Researcher: The starting design is a nanobody against a bacterial MaoC-like domain-containing protein, with both chains numbered sequentially.

Target: MAINIEIGQEIPGLSKTAFSPIEQDARNPIHTDEYAQKQGMQGALVPGSTLLSYMLEMLYNTFEEKWLHSGKINISFIGGGAVNGDQITTHGKIKSIDPQEGGNRITLDLWMENQDGVKIMVGEASCLR

Starting nanobody: QVQLVETGGGLVQAGGSLRLSCAASGNTSSIFIMGWFRQAPGKQRELVAAIFWSGKAKYADSVKGRFTISRDNTKGSVYLQMNSLKPEDTAVYYCAAQVVYPDGTSDTYWGRGTQVTVSS

Structure prediction before any mutation:
């Protein structure tokens, strides 16, 4: 799929209902509804690996095989993460386009927001196009 | 920091099947995407299939319905079941893995490849 390659343009993002099945992740107590209720949360904490997988899916959808070839990501988790049922959106905004051998290296600002517009992940990615 | 070793290649007649395996070793704790690429003589390396930590798989159009990618996240292994093989599938098959470390940075690692030859 061809994307609009201009600085400031967002690549297609994802919308997800964050979910980690309790029985699949129950070995870590922070991923159970019982733990969440004990800590005053609305649901079980979703693993950082699940959230990162949403971000990587967004990047793979745009860059496809080039992502495995030349994709780089650097992210930080911020805020309190996500609980089961949170509505998550992923975002990538083109920050720079740098000519290199083999094409242009596209650098993106990344962020992930919950339903309240609170950022729970931020970072940067780059990939040749 | 991560080594990938492909096994299972070989010579097979058209219509046959092979199963490739890729074992990861070293610092494998955060392999998020694994995939298979192939390169035939005189051609560019191309994606065959990729699989996410979640189990979601993506395939090249040329192999859909014939090849199945799977992974074992506890072993850090990825597999490619190749059915209904055609001479056009002849290539060196490479395993690739994208790792995202706890500090949030990433690297992609490649195996040395395994030859698959499909005779008429």
């Amino acid at each position: 799929m061809a994307i609009n390659i201009e600085i400031g343009q967002e690549i297609p993002g994802l919308s997800k209902t964050a979910f980690s099945p309790i029985e699949q992740d129950a070995r870590n107590p922070i991923h159970t509804d019982e733990y969440a209720q004990k800590q005053g949360m609305q649901g079980a904490l979703v693993p950082g690996s699940t959230l990162l997988s949403y971000m990587l899916e967004m990047l793979y959808n745009t860059f496809e095989e080039k992502w495995l070839h030349s994709g780089k990501i650097n992210i930080s988790f911020i805020g309190g993460g996500a609980v089961n049922g949170d509505q998550i959106t992923t975002h990538g905004k083109i920050k720079s386009i740098d000519p290199q051998e083999g094409g242009n290296r596209i650098t993106l600002d990344l962020w992930m927001e919950n339903q309240d517009g609170v950022k729970i992940m931020v970072g940067e990615a780059s990939c040749l196009r | 920091q991560v080594q990938l070793v492909e096994t299972g290649g070989g010579l097979v007649q058209a219509g046959g099947s092979l199963r490739l395996s890729c074992a990861a070793s070293g610092n494998t704790s955060s392999i998020f995407i694994m995939g298979w690429f192939r390169q035939a003589p005189g051609k560019q390396r191309e994606l065959v299939a990729a699989i996410f930590w979640s189990g979601k798989a993506k395939y090249a159009d040329s192999v859909k319905g014939r090849f199945t990618i799977s992974r074992d996240n506890t072993k850090g292994s990825v597999y490619l079941q190749m059915n209904s093989l055609k001479p056009e599938d002849t290539a060196v098959y490479y395993c690739a893995a994208q790792v995202v470390y706890p500090d949030g940075t990433s690297d992609t690692y490649w195996g040395r490849g395994t030859q698959v030859t499909v005779s008429s």

How does it sit?

Modeller: Its CDR1, CDR2 and framework cover a helical surface between target residues S49 and H69, while CDR3 runs alongside the target strand from K72 to I75. All structures and outcomes here are computed predictions, not measurements. Each candidate is compared with the incumbent, the best design so far.

Researcher: The nanobody's T28, in CDR1, has no steady target contact. Is predicted binding up, down or flat after T28I?

Modeller: Flat. Isoleucine makes no steady contact either, so its extra hydrophobic surface probably has nothing to cover.

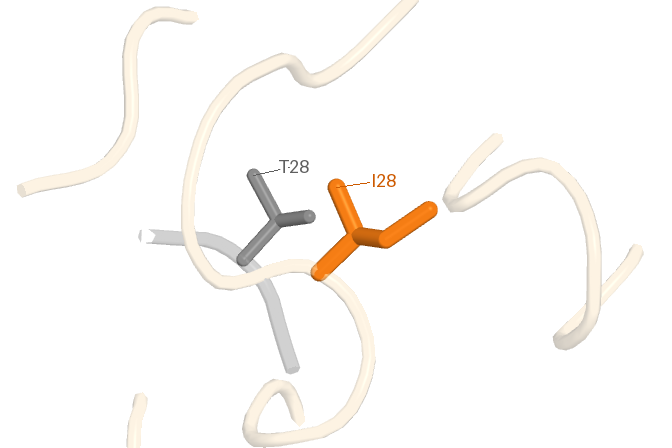
T28I, with no target residue near enough to draw; close-ups show old side chains gray, new ones orange and target residues blue. In every panel, a dashed line is a polar contact in that particular model; the text goes by what most predictions agree on, which may be fewer bonds.

Researcher: S106 in CDR3 hydrogen-bonds to the backbone of target I73, partly through its own backbone. Is S106E modelled as stronger, weaker or unchanged?

Modeller: Much weaker, with no reliable pose. A long, charged side chain may not fit where the two backbones meet.

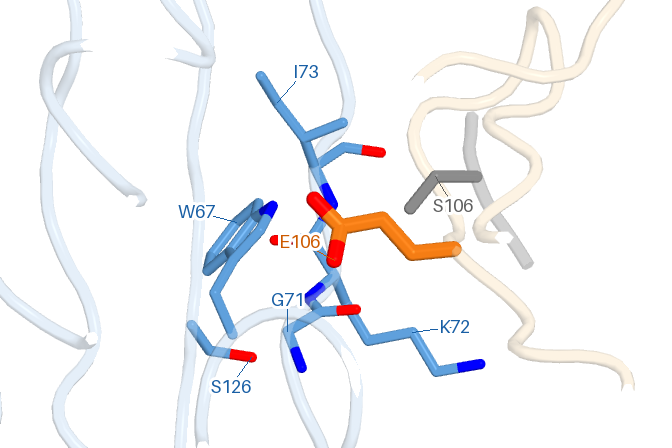
S106E laid onto the earlier pose, near target W67, G71, K72 and I73.

Researcher: V100 in CDR3 packs against target L52 and I73. How does V100L affect the computed favourability of binding?

Modeller: It goes down. Leucine keeps L52 but loses I73, although the nanobody's F52 picks up target L56. Valine's compact, branched shape seems to fit better between helix and strand.

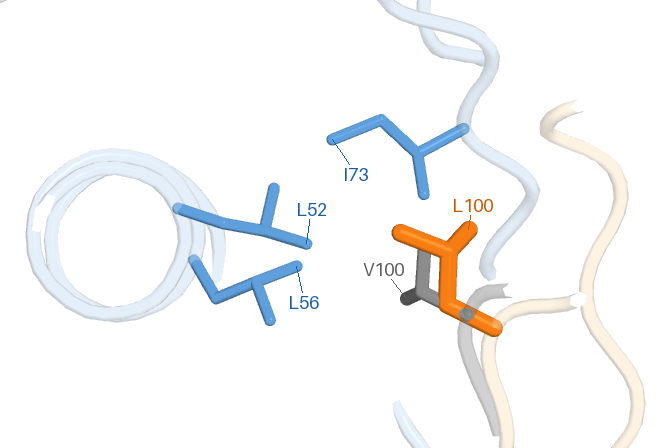
V100L with target L52, L56 and I73.

Researcher: D107 in CDR3 forms a salt bridge with target K72. Does D107E reduce the predicted affinity?

Modeller: No, it stays about the same. Glutamate makes no steady contact, which suggests the bridge contributes little.

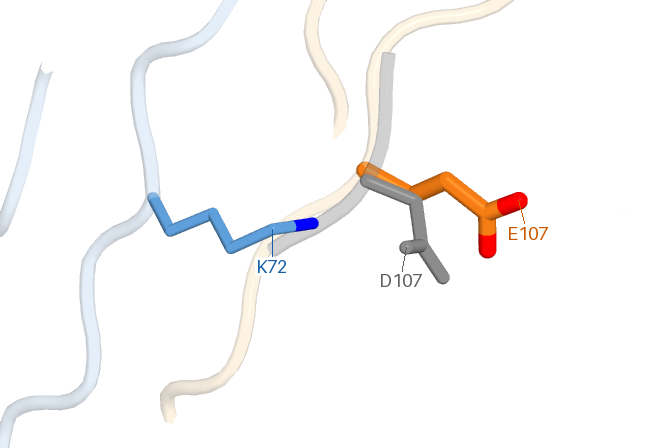
D107E with target K72.

Researcher: What's the predicted outcome of V100Y, replacing the valine that touches target L52 and I73?

Modeller: A large reduction, and the nanobody has no dependable placement. The ring is probably too bulky, and its hydroxyl would be costly to bury among hydrophobic residues.

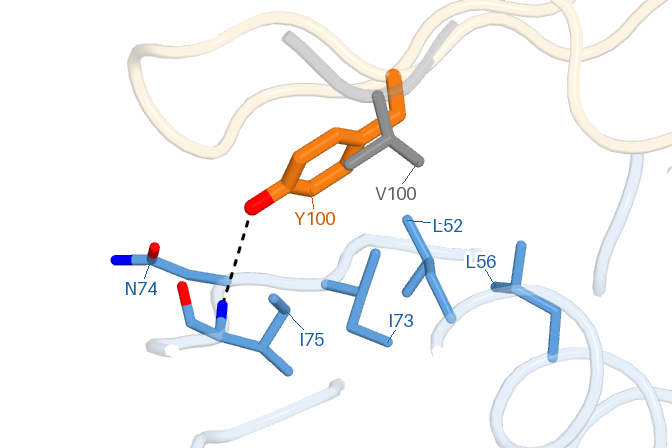
V100Y with target L52, L56, I73, N74 and I75.

Researcher: S106Y replaces the serine bonded to target I73's backbone. Is modelled binding up, down or flat?

Modeller: Far down, without a trustworthy pose. Tyrosine is neutral yet fares like glutamate, so size or the loss of serine's short hydrogen-bonding reach is a likelier cause than charge.

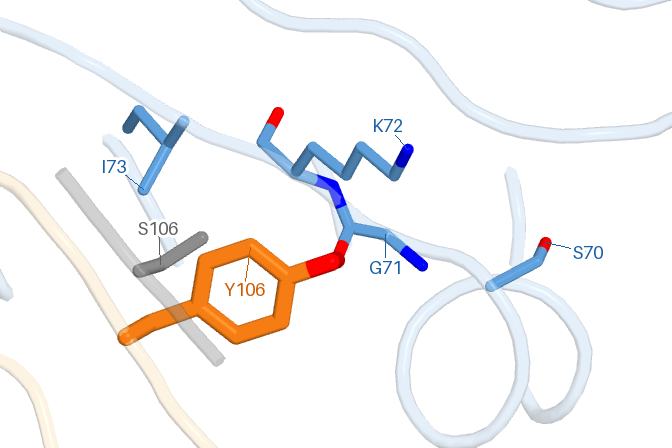
S106Y with target S70, G71, K72 and I73.

Researcher: V100F puts phenylalanine in the site beside target L52 and I73. Which bin does the prediction fall in: stronger, weaker or no change?

Modeller: Weaker, and the pose is uncertain. The drop is smaller than with tyrosine, but even a ring without a hydroxyl appears too large.

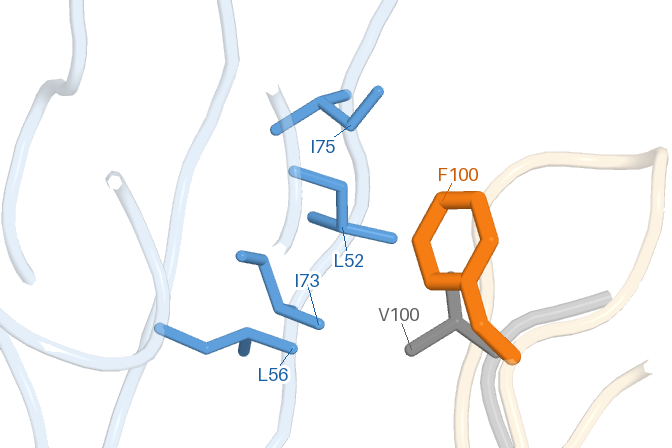
V100F with target L52, L56, I73 and I75.

Researcher: Q98 in CDR3 lies against target W67 and hydrogen-bonds to it. What does Q98R do to the computed favourability of binding?

Modeller: It falls sharply, and no convincing pose emerges. Arginine may be too long, or its charge may be hard to bury there.

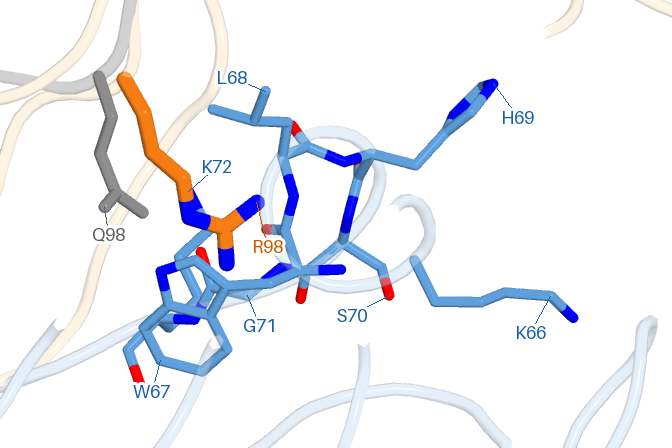
Q98R laid onto the earlier pose, beside target residues K66 through K72.

Researcher: V100A shortens the side chain touching target L52 and I73. Does it reduce the expected affinity?

Modeller: Yes. Alanine reaches L52 but not I73. Elsewhere, the nanobody's F32 trades target S49 and L52 for S53, and its I33 loses target L68 while its Q98 gains it. Underfilling the site seems to let the interface shift. With smaller and larger residues both worse, valine stays.

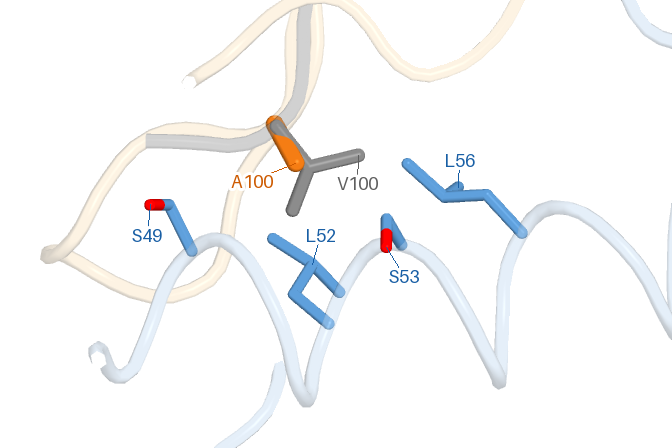
V100A with target S49, L52, S53 and L56, the old binder laid onto the new pose.

Researcher: A50 in CDR2 rests against target Y60. What's the modelled outcome of A50F?

Modeller: A large reduction, with no reliable pose. Alanine already reaches the tyrosine, so there is probably no room for another ring.

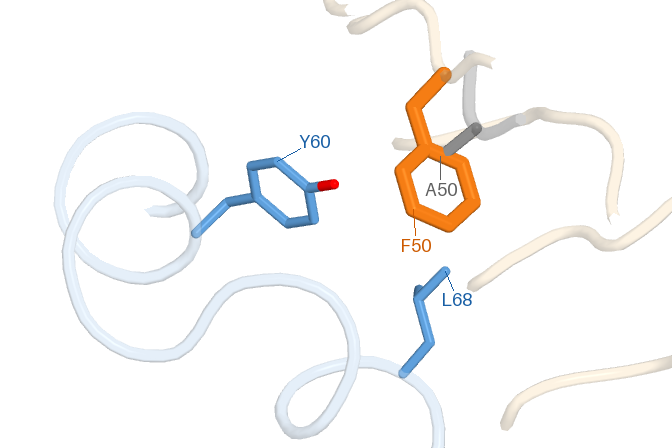
A50F with target Y60 and L68.

Researcher: D103 in CDR3 only grazes target N74 and I75. After D103L, is predicted binding up, down or flat?

Modeller: Flat. Leucine just brushes N74, so this position seems too peripheral for its chemistry to matter much.

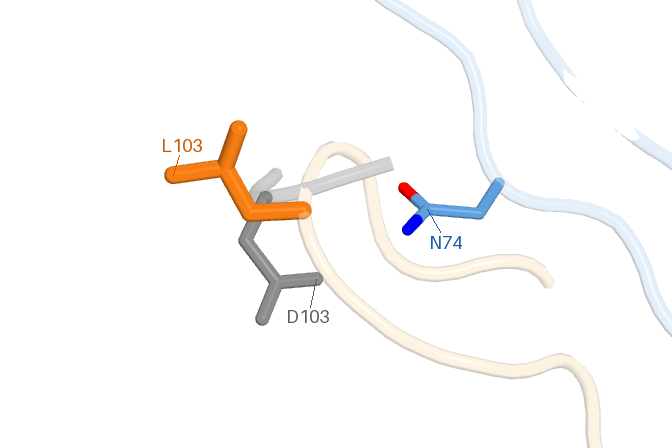
D103L with target N74.

Researcher: T105 in CDR3 packs against target N74. Does T105D give a stronger, weaker or unchanged binder in the prediction?

Modeller: Essentially unchanged. Aspartate only skims I73 and N74. The nanobody's F52 and W53 gain packing on target L56 and S49, and its S106 gains a backbone hydrogen bond to K72, but its L47 loses one to target E65. These may offset one another. The starting design remains the incumbent.

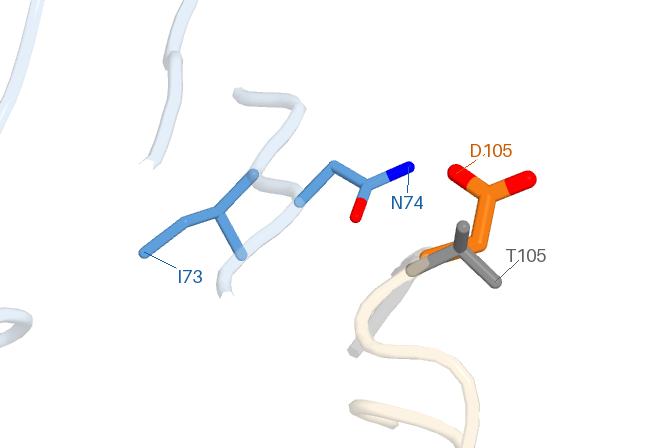
T105D with target I73 and N74.

Researcher: F32 in CDR1 packs against target S49, L52 and L56. How does F32Q affect the computed favourability of binding?

Modeller: It goes up, making this candidate the incumbent. Glutamine keeps both leucine contacts and hydrogen-bonds to target S53, while the nanobody's F52 gains L56. The patch mixes leucines with serines, so it probably suits a side chain with a nonpolar stem and a polar tip.

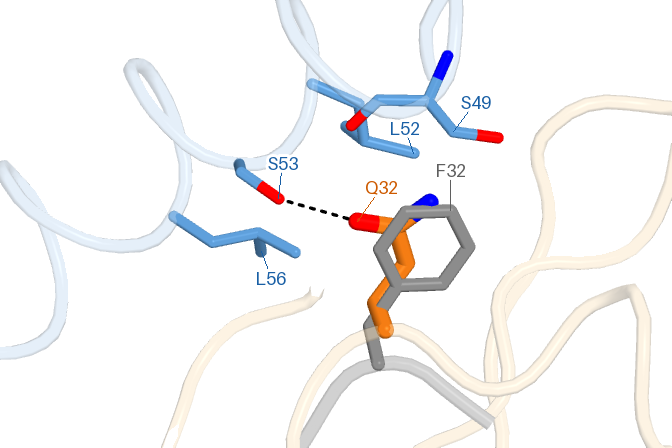
F32Q with target S49, L52, S53 and L56.

Researcher: In that incumbent, CDR2's W53 lies against target S49 and has a backbone hydrogen bond with S53. Does W53G reduce the predicted affinity?

Modeller: Yes. Glycine hardly touches S53, and the nanobody's V100 loses target I73. Removing the ring takes away packing and may also loosen the loop.

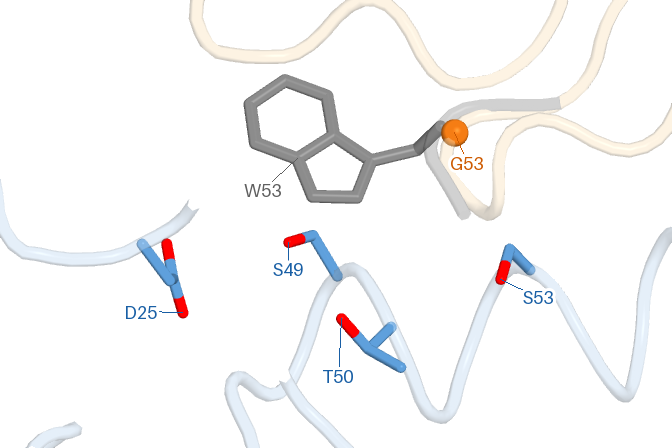
W53G with target D25, S49, T50 and S53.

Researcher: What's the expected outcome of Q98M, replacing the glutamine that packs against and hydrogen-bonds to target W67?

Modeller: No meaningful shift, so glutamine stays. Methionine keeps the packing without the hydrogen bond. Set beside arginine, this suggests that a neutral side chain of about this size matters more than the bond.

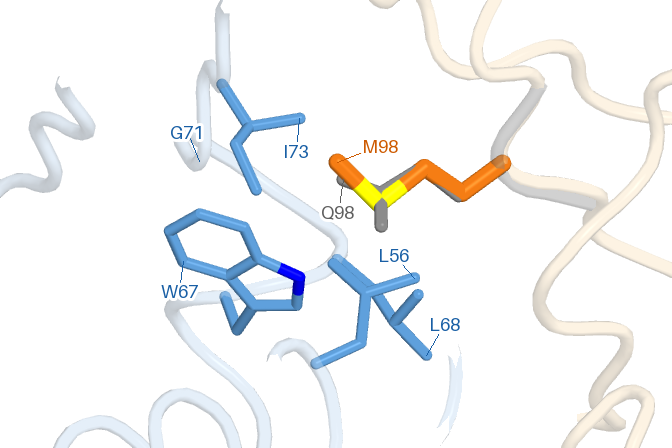
Q98M with target L56, W67, L68, G71 and I73.

Researcher: S54 in CDR2 has a backbone hydrogen bond with target S53. Is modelled binding up, down or flat after S54A?

Modeller: Up, so the substitution is kept alongside F32Q. The backbone bond survives, and neighbouring W53 gains a hydrogen bond to target S49. The serine hydroxyl appears unnecessary, and alanine may seat the loop better.

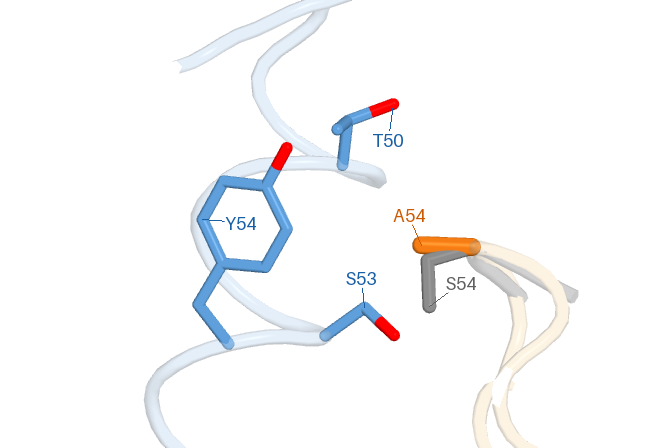
S54A with target T50, S53 and Y54.

Researcher: Which design is best overall?

Modeller: The one carrying F32Q and S54A. It has a confidently modelled interface and is predicted to bind far better than the start. Its Q32 now hydrogen-bonds to the backbone of target S49 instead of to S53.

Final nanobody: QVQLVETGGGLVQAGGSLRLSCAASGNTSSIQIMGWFRQAPGKQRELVAAIFWAGKAKYADSVKGRFTISRDNTKGSVYLQMNSLKPEDTAVYYCAAQVVYPDGTSDTYWGRGTQVTVSS

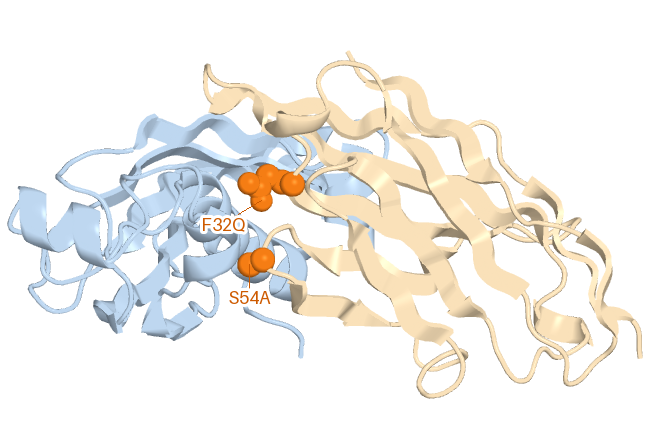
The final complex, with the target pale blue, the nanobody pale orange and the substituted side chains as orange spheres.

Researcher: What does this target want from a binder?

Modeller: The predictions favour close fit over added bulk. Against the target's S49 to L56 stretch, they prefer glutamine at nanobody position 32, tryptophan at 53 and alanine at 54, combining packing with hydrogen bonds. They favour a small residue at 50 against target Y60, neutral glutamine or methionine at 98 against W67, valine at 100 between L52 and I73, and serine at 106 along the strand.

The nanobody's I33, F37, L47, F52 and W110 supply further packing, and its K58 hydrogen-bonds to target N61, though these contributions are untested. Positions 28, 103, 105 and 107 tolerate the substitutions tried. The predictions disfavour large side chains at 50 and 106, arginine at 98, glycine at 53, and either enlarging or shrinking the valine at 100.